# Antibody Fv designs against a head-tail connector protein

The target was a head-tail connector protein from uncultured Alistipes sp.

Target sequence, possibly a single domain: MMETPTPAFVTLTQLKRQCNVDYDDDDETLLAMGAAAEDTVIRMTNRPVAELVEAGDGRLPASLAQAVLILAGGFYAKREPDATLADVEWLIRPWQAI

Starting Fv, with heavy (H:) and light (L:) chains each numbered sequentially: VH: EVQLVESGGGLVQPGKSLKLSCEASGFTSKYTEDHWVRQAPGRGLESVAYILGPAGLTKYADAVKGRFTVSRDNAKNLLFLQMNILKSEDTAMYYCARPRGDIYYWGQGTMVTVSS VL: DIQMTQSPSSLPASLGDRVTINCQASQDIDGNLNWYQQKPGKAPKLLIYYADKLADGVPSRFSGSGSGRDSSFTISSLESEDIGSYYCQQSYLLFPTFGPGTKLEIK

Folding the sequences together gives this model.
């Protein structure tokens, strides 16, 4: 059976707010796109998630959380993930390891 | 459908160890949080530990640091709590909990009693 | 860590009453606040998530509100099945914490 991924750091409410969604029909889609966006953003930092959470004092750092929301919004609006990566690179770059 | 089932509770003497298990079904995620929450008889809810898999990030309540270890088997969707050096104050119902979106899903709990 | 307080600790009320329970976090939690009902011997049941959103299958007499550090939970017209303990829980940090609970009793 296919399991629906869920994000660990951003909430469904935040995803709905980002996408201007006020109904529940797309909840599973938004959760899946949020999880994909989180995976993408965290991979782009090339850092262990533990270091990111420590730097964010028990949360994902604010710029990374914003990048996740922007990227997920782009996935939702376009359904084409590659078209939105450039939109968030500036939010992630300060967190990238060399 | 999300379902969580705890097991491994029982009566144990102080200073001994016990390992709890939680079997989850319904979803698995690369960054799924898994939590252990306990409730002593007649008392409130207390977060004990969490693990963020697959990164393995863990955090513990001060009362259990150094004695309890949370772990996951992601392939089998199992969550574990290894409890060492048990004390009478660890007597509680132990729940596993897993968030999905904004909602935490809970198991029915497994009782741990620590007494001589 | 975020410390949670909750008032009152015990709340006797009559059927049909409007009851309100308050919760305060030690810092701003940006609406990341849940309310649970717990019956004796049962797991907690989620009623309200993200401060003001009703969980599926929860009666509309339950509601929540909150901003910043402060949240409240309301039952508009108390029913006999509402007896139990009520807990707030912050989900702002990955390590959640709970309020000490409010025991709701019917007089």
């Amino acid at each position: 059976m296919m399991e629906t991924p869920t994000p660990a750091f951003v909430t469904l409410t935040q995803l709905k707010r980002q996408c201007n969604v006020d109904y529940d029909d797309d909840d599973e889609t938004l959760l899946a796109m949020g999880a994909a966006a989180e995976d993408t953003v965290i991979r782009m930092t090339n850092r262990p998630v533990a270091e990111l959470v420590e730097a964010g004092d028990g949360r994902l750092p604010a710029s990374l959380a914003q990048a996740v929301l922007i990227l997920a919004g782009g996935f939702y609006a376009k359904r084409e993930p590659d078209a939105t990566l450039a939109d968030v690179e500036w939010l992630i770059r300060p967190w990238q390891a060399i | 459908e999300v379902q969580l089932v705890e097991s491994g509770g029982g009566l144990v003497q102080p200073g001994k160890s016990l390992k709890l298990s939680c079997e989850a079904s319904g979803f698995t995620s690369k960054y799924t949080e898994d939590h252990w929450v306990r409730q002593a008889p007649g008392r409130g809810l207390e977060s004990v530990a969490y693990i963020l898999g697959p990164a393995g990030l863990t955090k513990y309540a001060d009362a259990v640091k150094g004695r309890f270890t949370v772990s996951r088997d992601n392939a089998k969707n199992l969550l574990f709590l290894q409890m060492n050096i048990l004390k009478s104050e660890d007597t509680a119902m132990y729940y596993c909990a897993r968030p999905r979106g904004d909602i935490y899903y809970w198991g029915q709990g497994t009782m741990v009693t620590v007494s001589s | 860590d975020i410390q949670m307080t909750q008032s009152p600790s015990s709340l006797p009320a009559s059927l049909g009453d409007r009851v309100t329970i308050n919760c305060q976090a030690s810092q701003d939690i940006d609406g990341n606040l849940n309310w649970y009902q717990q019956k004796p011997g049962k797991a907690p049941k989620l009623l309200i998530y993200y401060a003001d959103k009703l969980a599926d299958g929860v009666p509309s007499r339950f509601s929540g509100s909150g901003s910043g550090r402060d949240s409240s939970f309301t039952i508009s017209s108390l029913e006999s099945e509402d007896i139990g303990s009520y807990y707030c829980q912050q989900s702002y940090l990955l390590f959640p914490t709970f309020g000490p609970g409010t025991k709701l009793e019917i007089k």

All structures and binding outcomes here are computed predictions, with no affinity measurements behind them.

## The light chain near target Arg59 and Thr13

The first candidate, L:p.Asn32Glu, improved predicted binding. L:Asn32 in CDR-L1 had only grazed target Thr11, whereas the longer, charged glutamate formed a salt bridge with target Arg59, the likely source of the gain. This design became the reference, the running best on which further candidates were built.

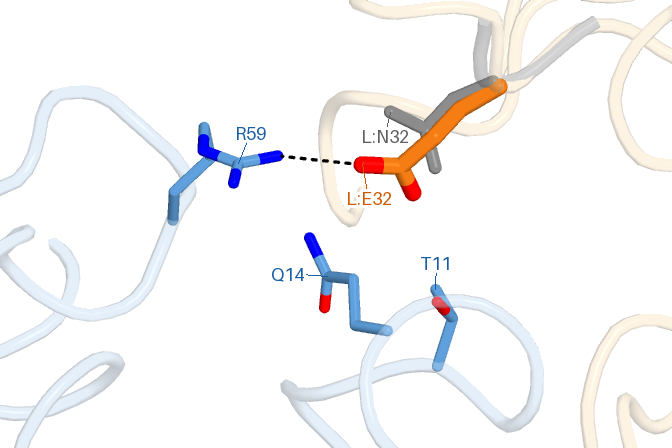
L:p.Asn32Glu near Thr11, Gln14 and Arg59, with the old side chain gray, the new one orange and target residues blue. Each close-up shows one of several predicted models, with close polar atoms joined by dashes; the discussion ignores those that don't recur across predictions.

H:p.Pro54Glu/L:p.Lys53His was predicted to boost binding. H:54 made no lasting contact as either residue. In CDR-L2, L:Lys53 had rested against target Thr13, while histidine just brushed Thr13 and Arg17. Elsewhere, H:Leu52 gained contact with target Val49, H:Asp102 with Thr13 and L:Tyr50 with Gln14. Less positive charge near Arg17 may have helped, but neither replacement was tested alone. Both were carried forward.

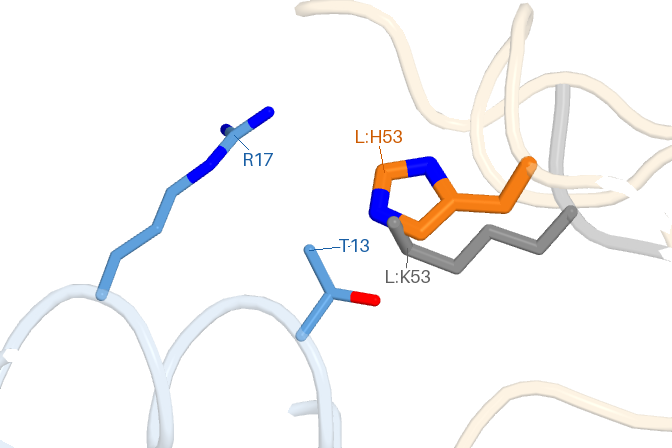
L:p.Lys53His beside target Thr13 and Arg17.

With H:p.Phe27Gly/L:p.Glu32Asp/L:p.Tyr92Gln, predicted binding was greatly reduced, and the antibody could not be placed reliably. In the reference, H:Phe27 had lain against target Glu3 with a backbone hydrogen bond, L:Tyr92 had done likewise at Arg59, and L:Glu32 had supplied the salt bridge. Losing two rings and shortening the acid could each have contributed. The reference stood.

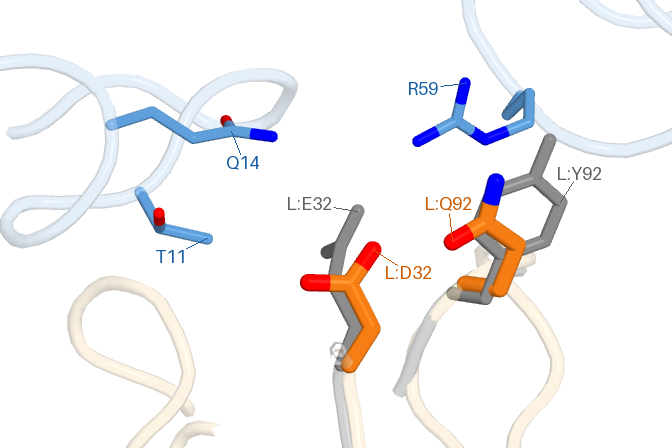
L:p.Glu32Asp/L:p.Tyr92Gln laid onto the earlier design's pose, near target Thr11, Gln14 and Arg59.

## The heavy-chain loops and their light-chain neighbors

H:p.Glu33Leu/H:p.Ala55Ser/L:p.Ala55Val was predicted to be helpful. H:Glu33 had touched target Ala8, but leucine made no persistent contact. H:55 skimmed Val49 before and after, and L:55 stayed clear of the target. The contacts did not explain the gain. All three replacements entered the reference.

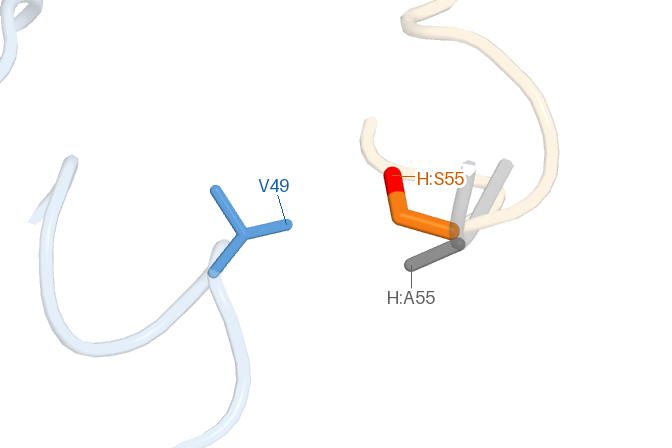
H:p.Ala55Ser next to target Val49.

H:p.Leu52Ile/H:p.Asp102Glu diminished predicted binding and was dropped. In CDR-H2, isoleucine kept the leucine's contact with target Phe9 but lost Val49. In CDR-H3, H:Asp102 had hydrogen-bonded to the backbone of Leu12 and Thr13, both in a target helix, and to the Thr13 side chain. Glutamate added a bond to Thr11 but gave up the one to Leu12. Either change in shape may have spoiled the fit.

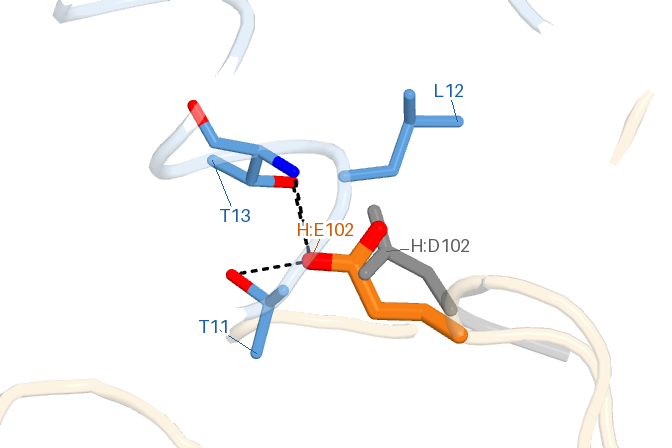
H:p.Asp102Glu with target Thr11, Leu12 and Thr13.

Predicted binding fell sharply with H:p.Gly101Thr/L:p.Glu32His/L:p.Tyr50Thr. H:Gly101 had made a backbone hydrogen bond to target Thr6; threonine instead bonded to the Leu12 backbone and pressed against Leu12 and Leu31, while H:Asp102 traded packing at Leu12 for Thr11. L:His32 lacked the Arg59 salt bridge, and L:Thr50 reached only Thr13 where tyrosine had also covered Gln14 and Arg17. The cost could not be divided among these losses, and none of the replacements was kept.

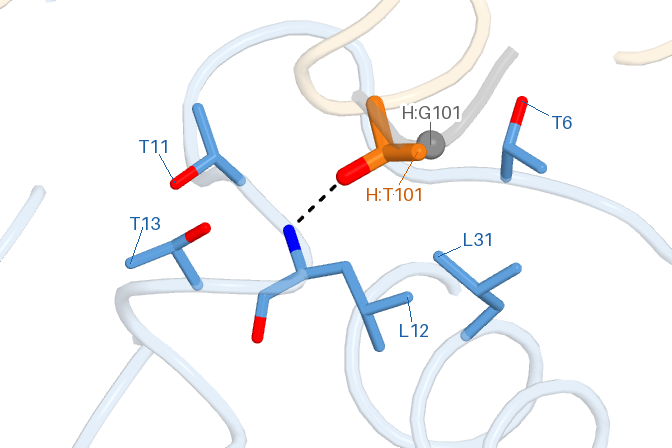
H:p.Gly101Thr among target Thr6, Thr11, Leu12, Thr13 and Leu31.

## CDR-H1 and the rim

H:p.Ser29Gly/L:p.Gly31Asp/L:p.Phe95Tyr left predicted binding essentially unchanged. Glycine gave up a faint contact with target Thr6, L:Asp31 gained a salt bridge with Arg17, and L:95 remained out of contact. A new ion pair thus brought no net benefit in this combination, perhaps because exposed charges are already well satisfied by water. The reference was retained.

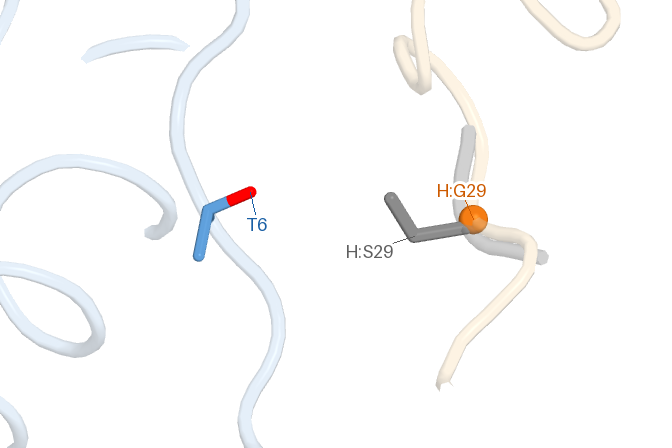
H:p.Ser29Gly near target Thr6.

H:p.Tyr31Glu was predicted to be harmless, though not an advance to carry forward. The ring had lain on target Asp39 and Ile42, whereas glutamate only brushed Thr6 and Ala8. Neighboring H:Lys30 lost both its salt bridge with Asp39 and its unfavorable proximity to Arg43. Those changes may have offset each other, or this patch may have contributed little.

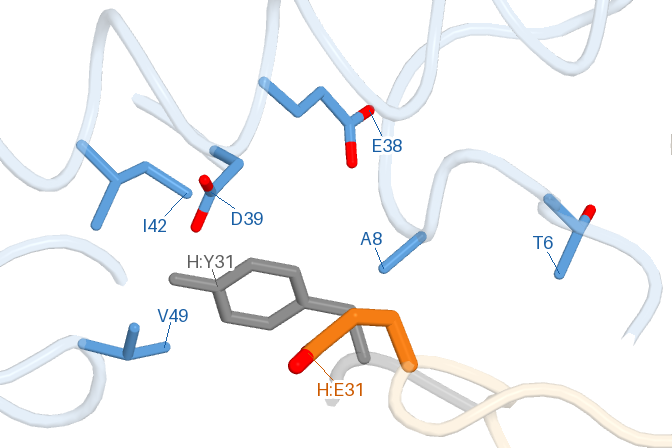
H:p.Tyr31Glu with target Thr6, Ala8, Glu38, Asp39, Ile42 and Val49.

## CDR-H3 and the target's N-terminal region

H:p.Gly26His/H:p.Gly101Tyr/H:p.Asp102Asn was predicted to be very harmful and was discarded. H:26, previously out of contact, hydrogen-bonded to target Glu3. H:Tyr101 leaned on Thr6 and Leu31 without glycine's backbone bond. H:Asn102 still touched Leu12 but made none of the aspartate's hydrogen bonds, and H:Arg100 lost its salt bridge to Glu28. Disruption of this CDR-H3 polar network probably outweighed the new contacts.

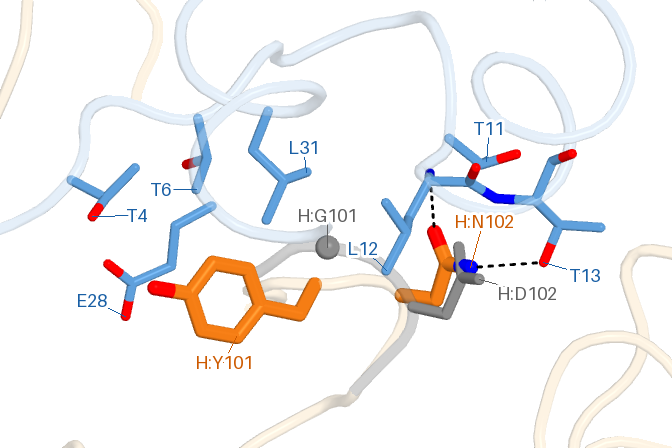
H:p.Gly101Tyr/H:p.Asp102Asn with target Thr4, Thr6, Thr11, Leu12, Thr13, Glu28 and Leu31.

For H:p.Gly26Ser/H:p.Tyr50Asp/L:p.Leu94Tyr, predicted binding was reduced. Serine also bonded to target Glu3, while H:Asp50 lost the tyrosine's light touch on Val53. In CDR-L3, L:Tyr94 preserved the Val53 contact and the backbone bond to Gly58, but no longer met Phe9 as leucine had. Poorer coverage of this hydrophobic patch was a plausible cause, and the reference stayed.

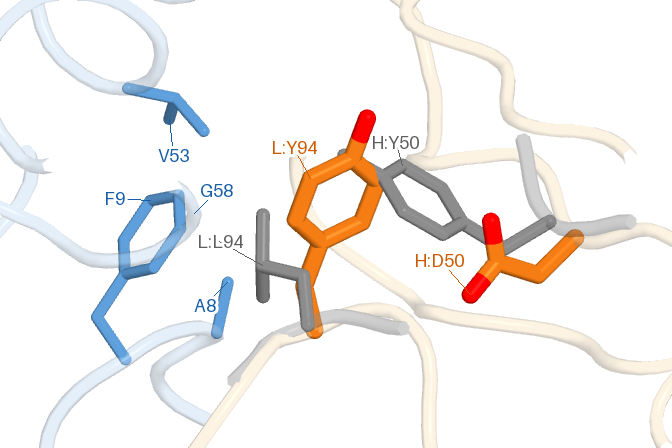
H:p.Tyr50Asp/L:p.Leu94Tyr near target Ala8, Phe9, Val53 and Gly58.

H:p.Gly26Glu/H:p.Gly101Leu was predicted to diminish binding severely and was set aside. H:Glu26 brought a like charge against target Glu3. H:Leu101 contacted Leu12 and Leu31 but lost the Thr6 bond; H:Arg100 let go of Thr4 and Thr6, and H:Leu52 of Val49. Threonine, tyrosine and leucine at H:101 had now all lost that bond, suggesting that a side chain there disturbed the loop's seating, although none was tested alone.

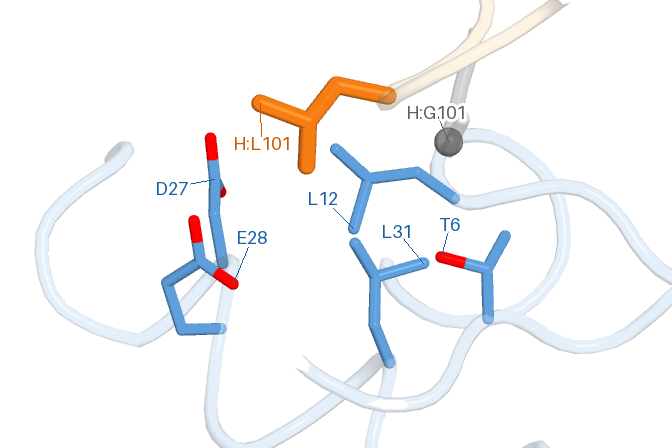
H:p.Gly101Leu among target Thr6, Leu12, Asp27, Glu28 and Leu31.

## CDR-L2 and CDR-L3

L:p.Tyr50Arg by itself greatly reduced predicted binding and was not kept. Tyrosine had spanned target Thr13, Gln14 and Arg17. Arginine held only Thr13 and put a positive charge near Arg17, and the L:Glu32 salt bridge to Arg59 disappeared. Since threonine had also reached only Thr13, this helix face seemed to need a broad, neutral ring, with repulsion probably an added cost for arginine.

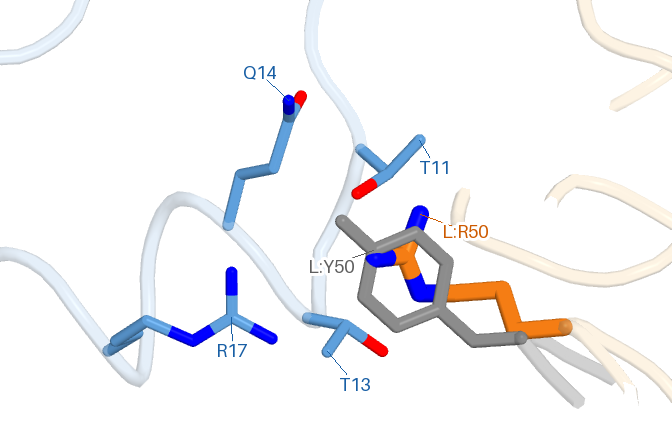
L:p.Tyr50Arg facing target Thr11, Thr13, Gln14 and Arg17.

Predicted binding was about the same after L:p.Phe95Tyr. Neither ring made sustained contact with the target, so the added hydroxyl apparently had little to act on. The reference kept phenylalanine.

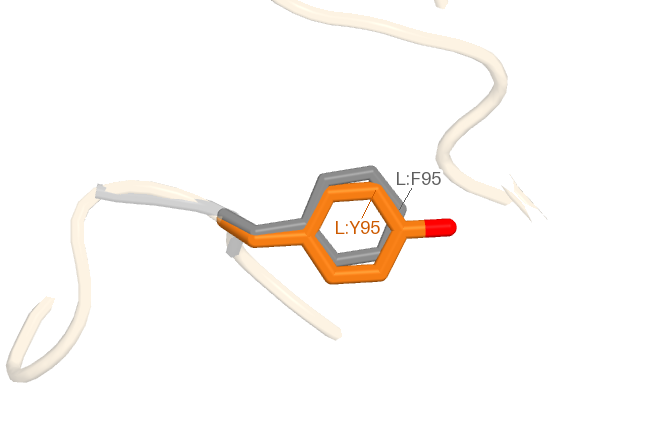
L:p.Phe95Tyr, with no target residue close enough to be drawn.

## The heavy chain at target Leu12 and Thr13

H:p.Thr28Ile/H:p.Asp102Glu was predicted to be harmful and was not adopted. H:28 was out of contact either way. This time H:Glu102 kept the bonds to target Leu12 and Thr13 and added one to Thr11, so the contacts did not account for the decline. Both candidates with this glutamate fared worse, hinting that its extra length or flexibility carried a cost, though each included another replacement.

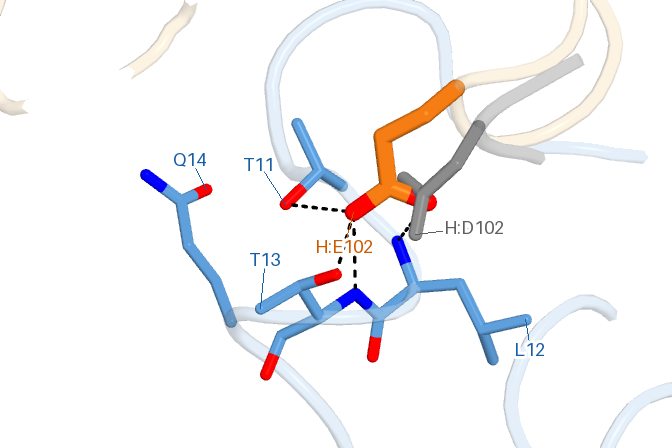
H:p.Asp102Glu beside target Thr11, Leu12, Thr13 and Gln14.

H:p.Ser55Met/H:p.Leu57Tyr/H:p.Asp102Tyr caused a large drop in predicted binding and yielded no trustworthy binding orientation. H:Ser55 had skimmed target Val49, H:Leu57 had sat against Ala50 and Val53, and H:Asp102 had bonded to Leu12 and Thr13. Added bulk at three positions and loss of the carboxylate were plausible causes that could not be separated. The reference stood.

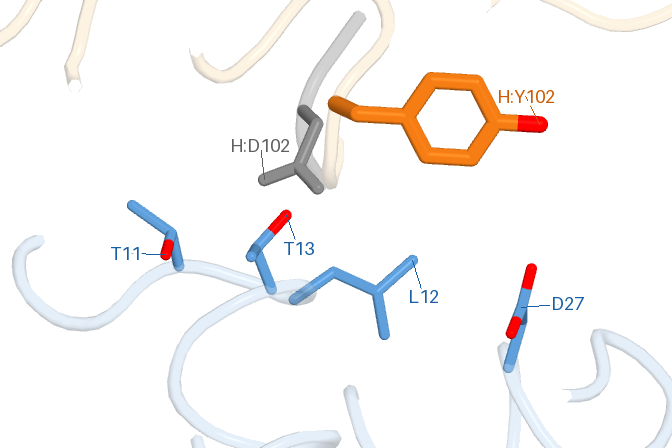
H:p.Asp102Tyr with target Thr11, Leu12, Thr13 and Asp27.

## What the target wants from a binder

The best design carried H:p.Glu33Leu/H:p.Pro54Glu/H:p.Ala55Ser/L:p.Asn32Glu/L:p.Lys53His/L:p.Ala55Val. Its predicted binding was much improved over the start, and its interface was modelled with confidence.

Final sequence: VH: EVQLVESGGGLVQPGKSLKLSCEASGFTSKYTLDHWVRQAPGRGLESVAYILGESGLTKYADAVKGRFTVSRDNAKNLLFLQMNILKSEDTAMYYCARPRGDIYYWGQGTMVTVSS VL: DIQMTQSPSSLPASLGDRVTINCQASQDIDGELNWYQQKPGKAPKLLIYYADHLVDGVPSRFSGSGSGRDSSFTISSLESEDIGSYYCQQSYLLFPTFGPGTKLEIK

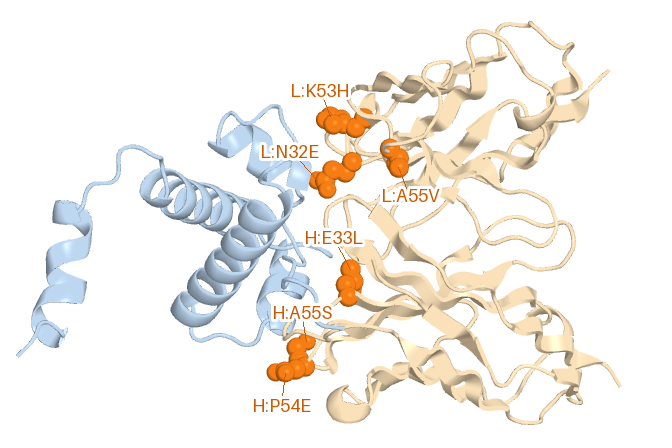
The final complex, with the target pale blue, the binder pale orange and side chains that differ from the start as orange spheres.

The predictions favored a polar CDR-H3 core: H:Arg100 pairing with target Glu3 and Glu28, glycine at H:101 bonding to Thr6, and the short acid H:Asp102 engaging Leu12 and Thr13. On the light chain they favored L:Glu32 opposite Arg59, with L:Tyr92 alongside, and a neutral aromatic at L:50 across Thr13, Gln14 and Arg17. Leucines at H:52, H:57 and L:94 covered the hydrophobic patch of Phe9, Val49, Ala50 and Val53. Support was most direct for L:Glu32 and L:Tyr50, where single replacements were tested.

H:31 and L:95 each tolerated the replacement tried. The predictions argued against a positive charge at L:50 and, on evidence from combined replacements, against a side chain at H:101, a longer or uncharged residue at H:102, and reshaping the leucines. Extra contacts did not reliably improve predicted binding, particularly when they came at the expense of this core.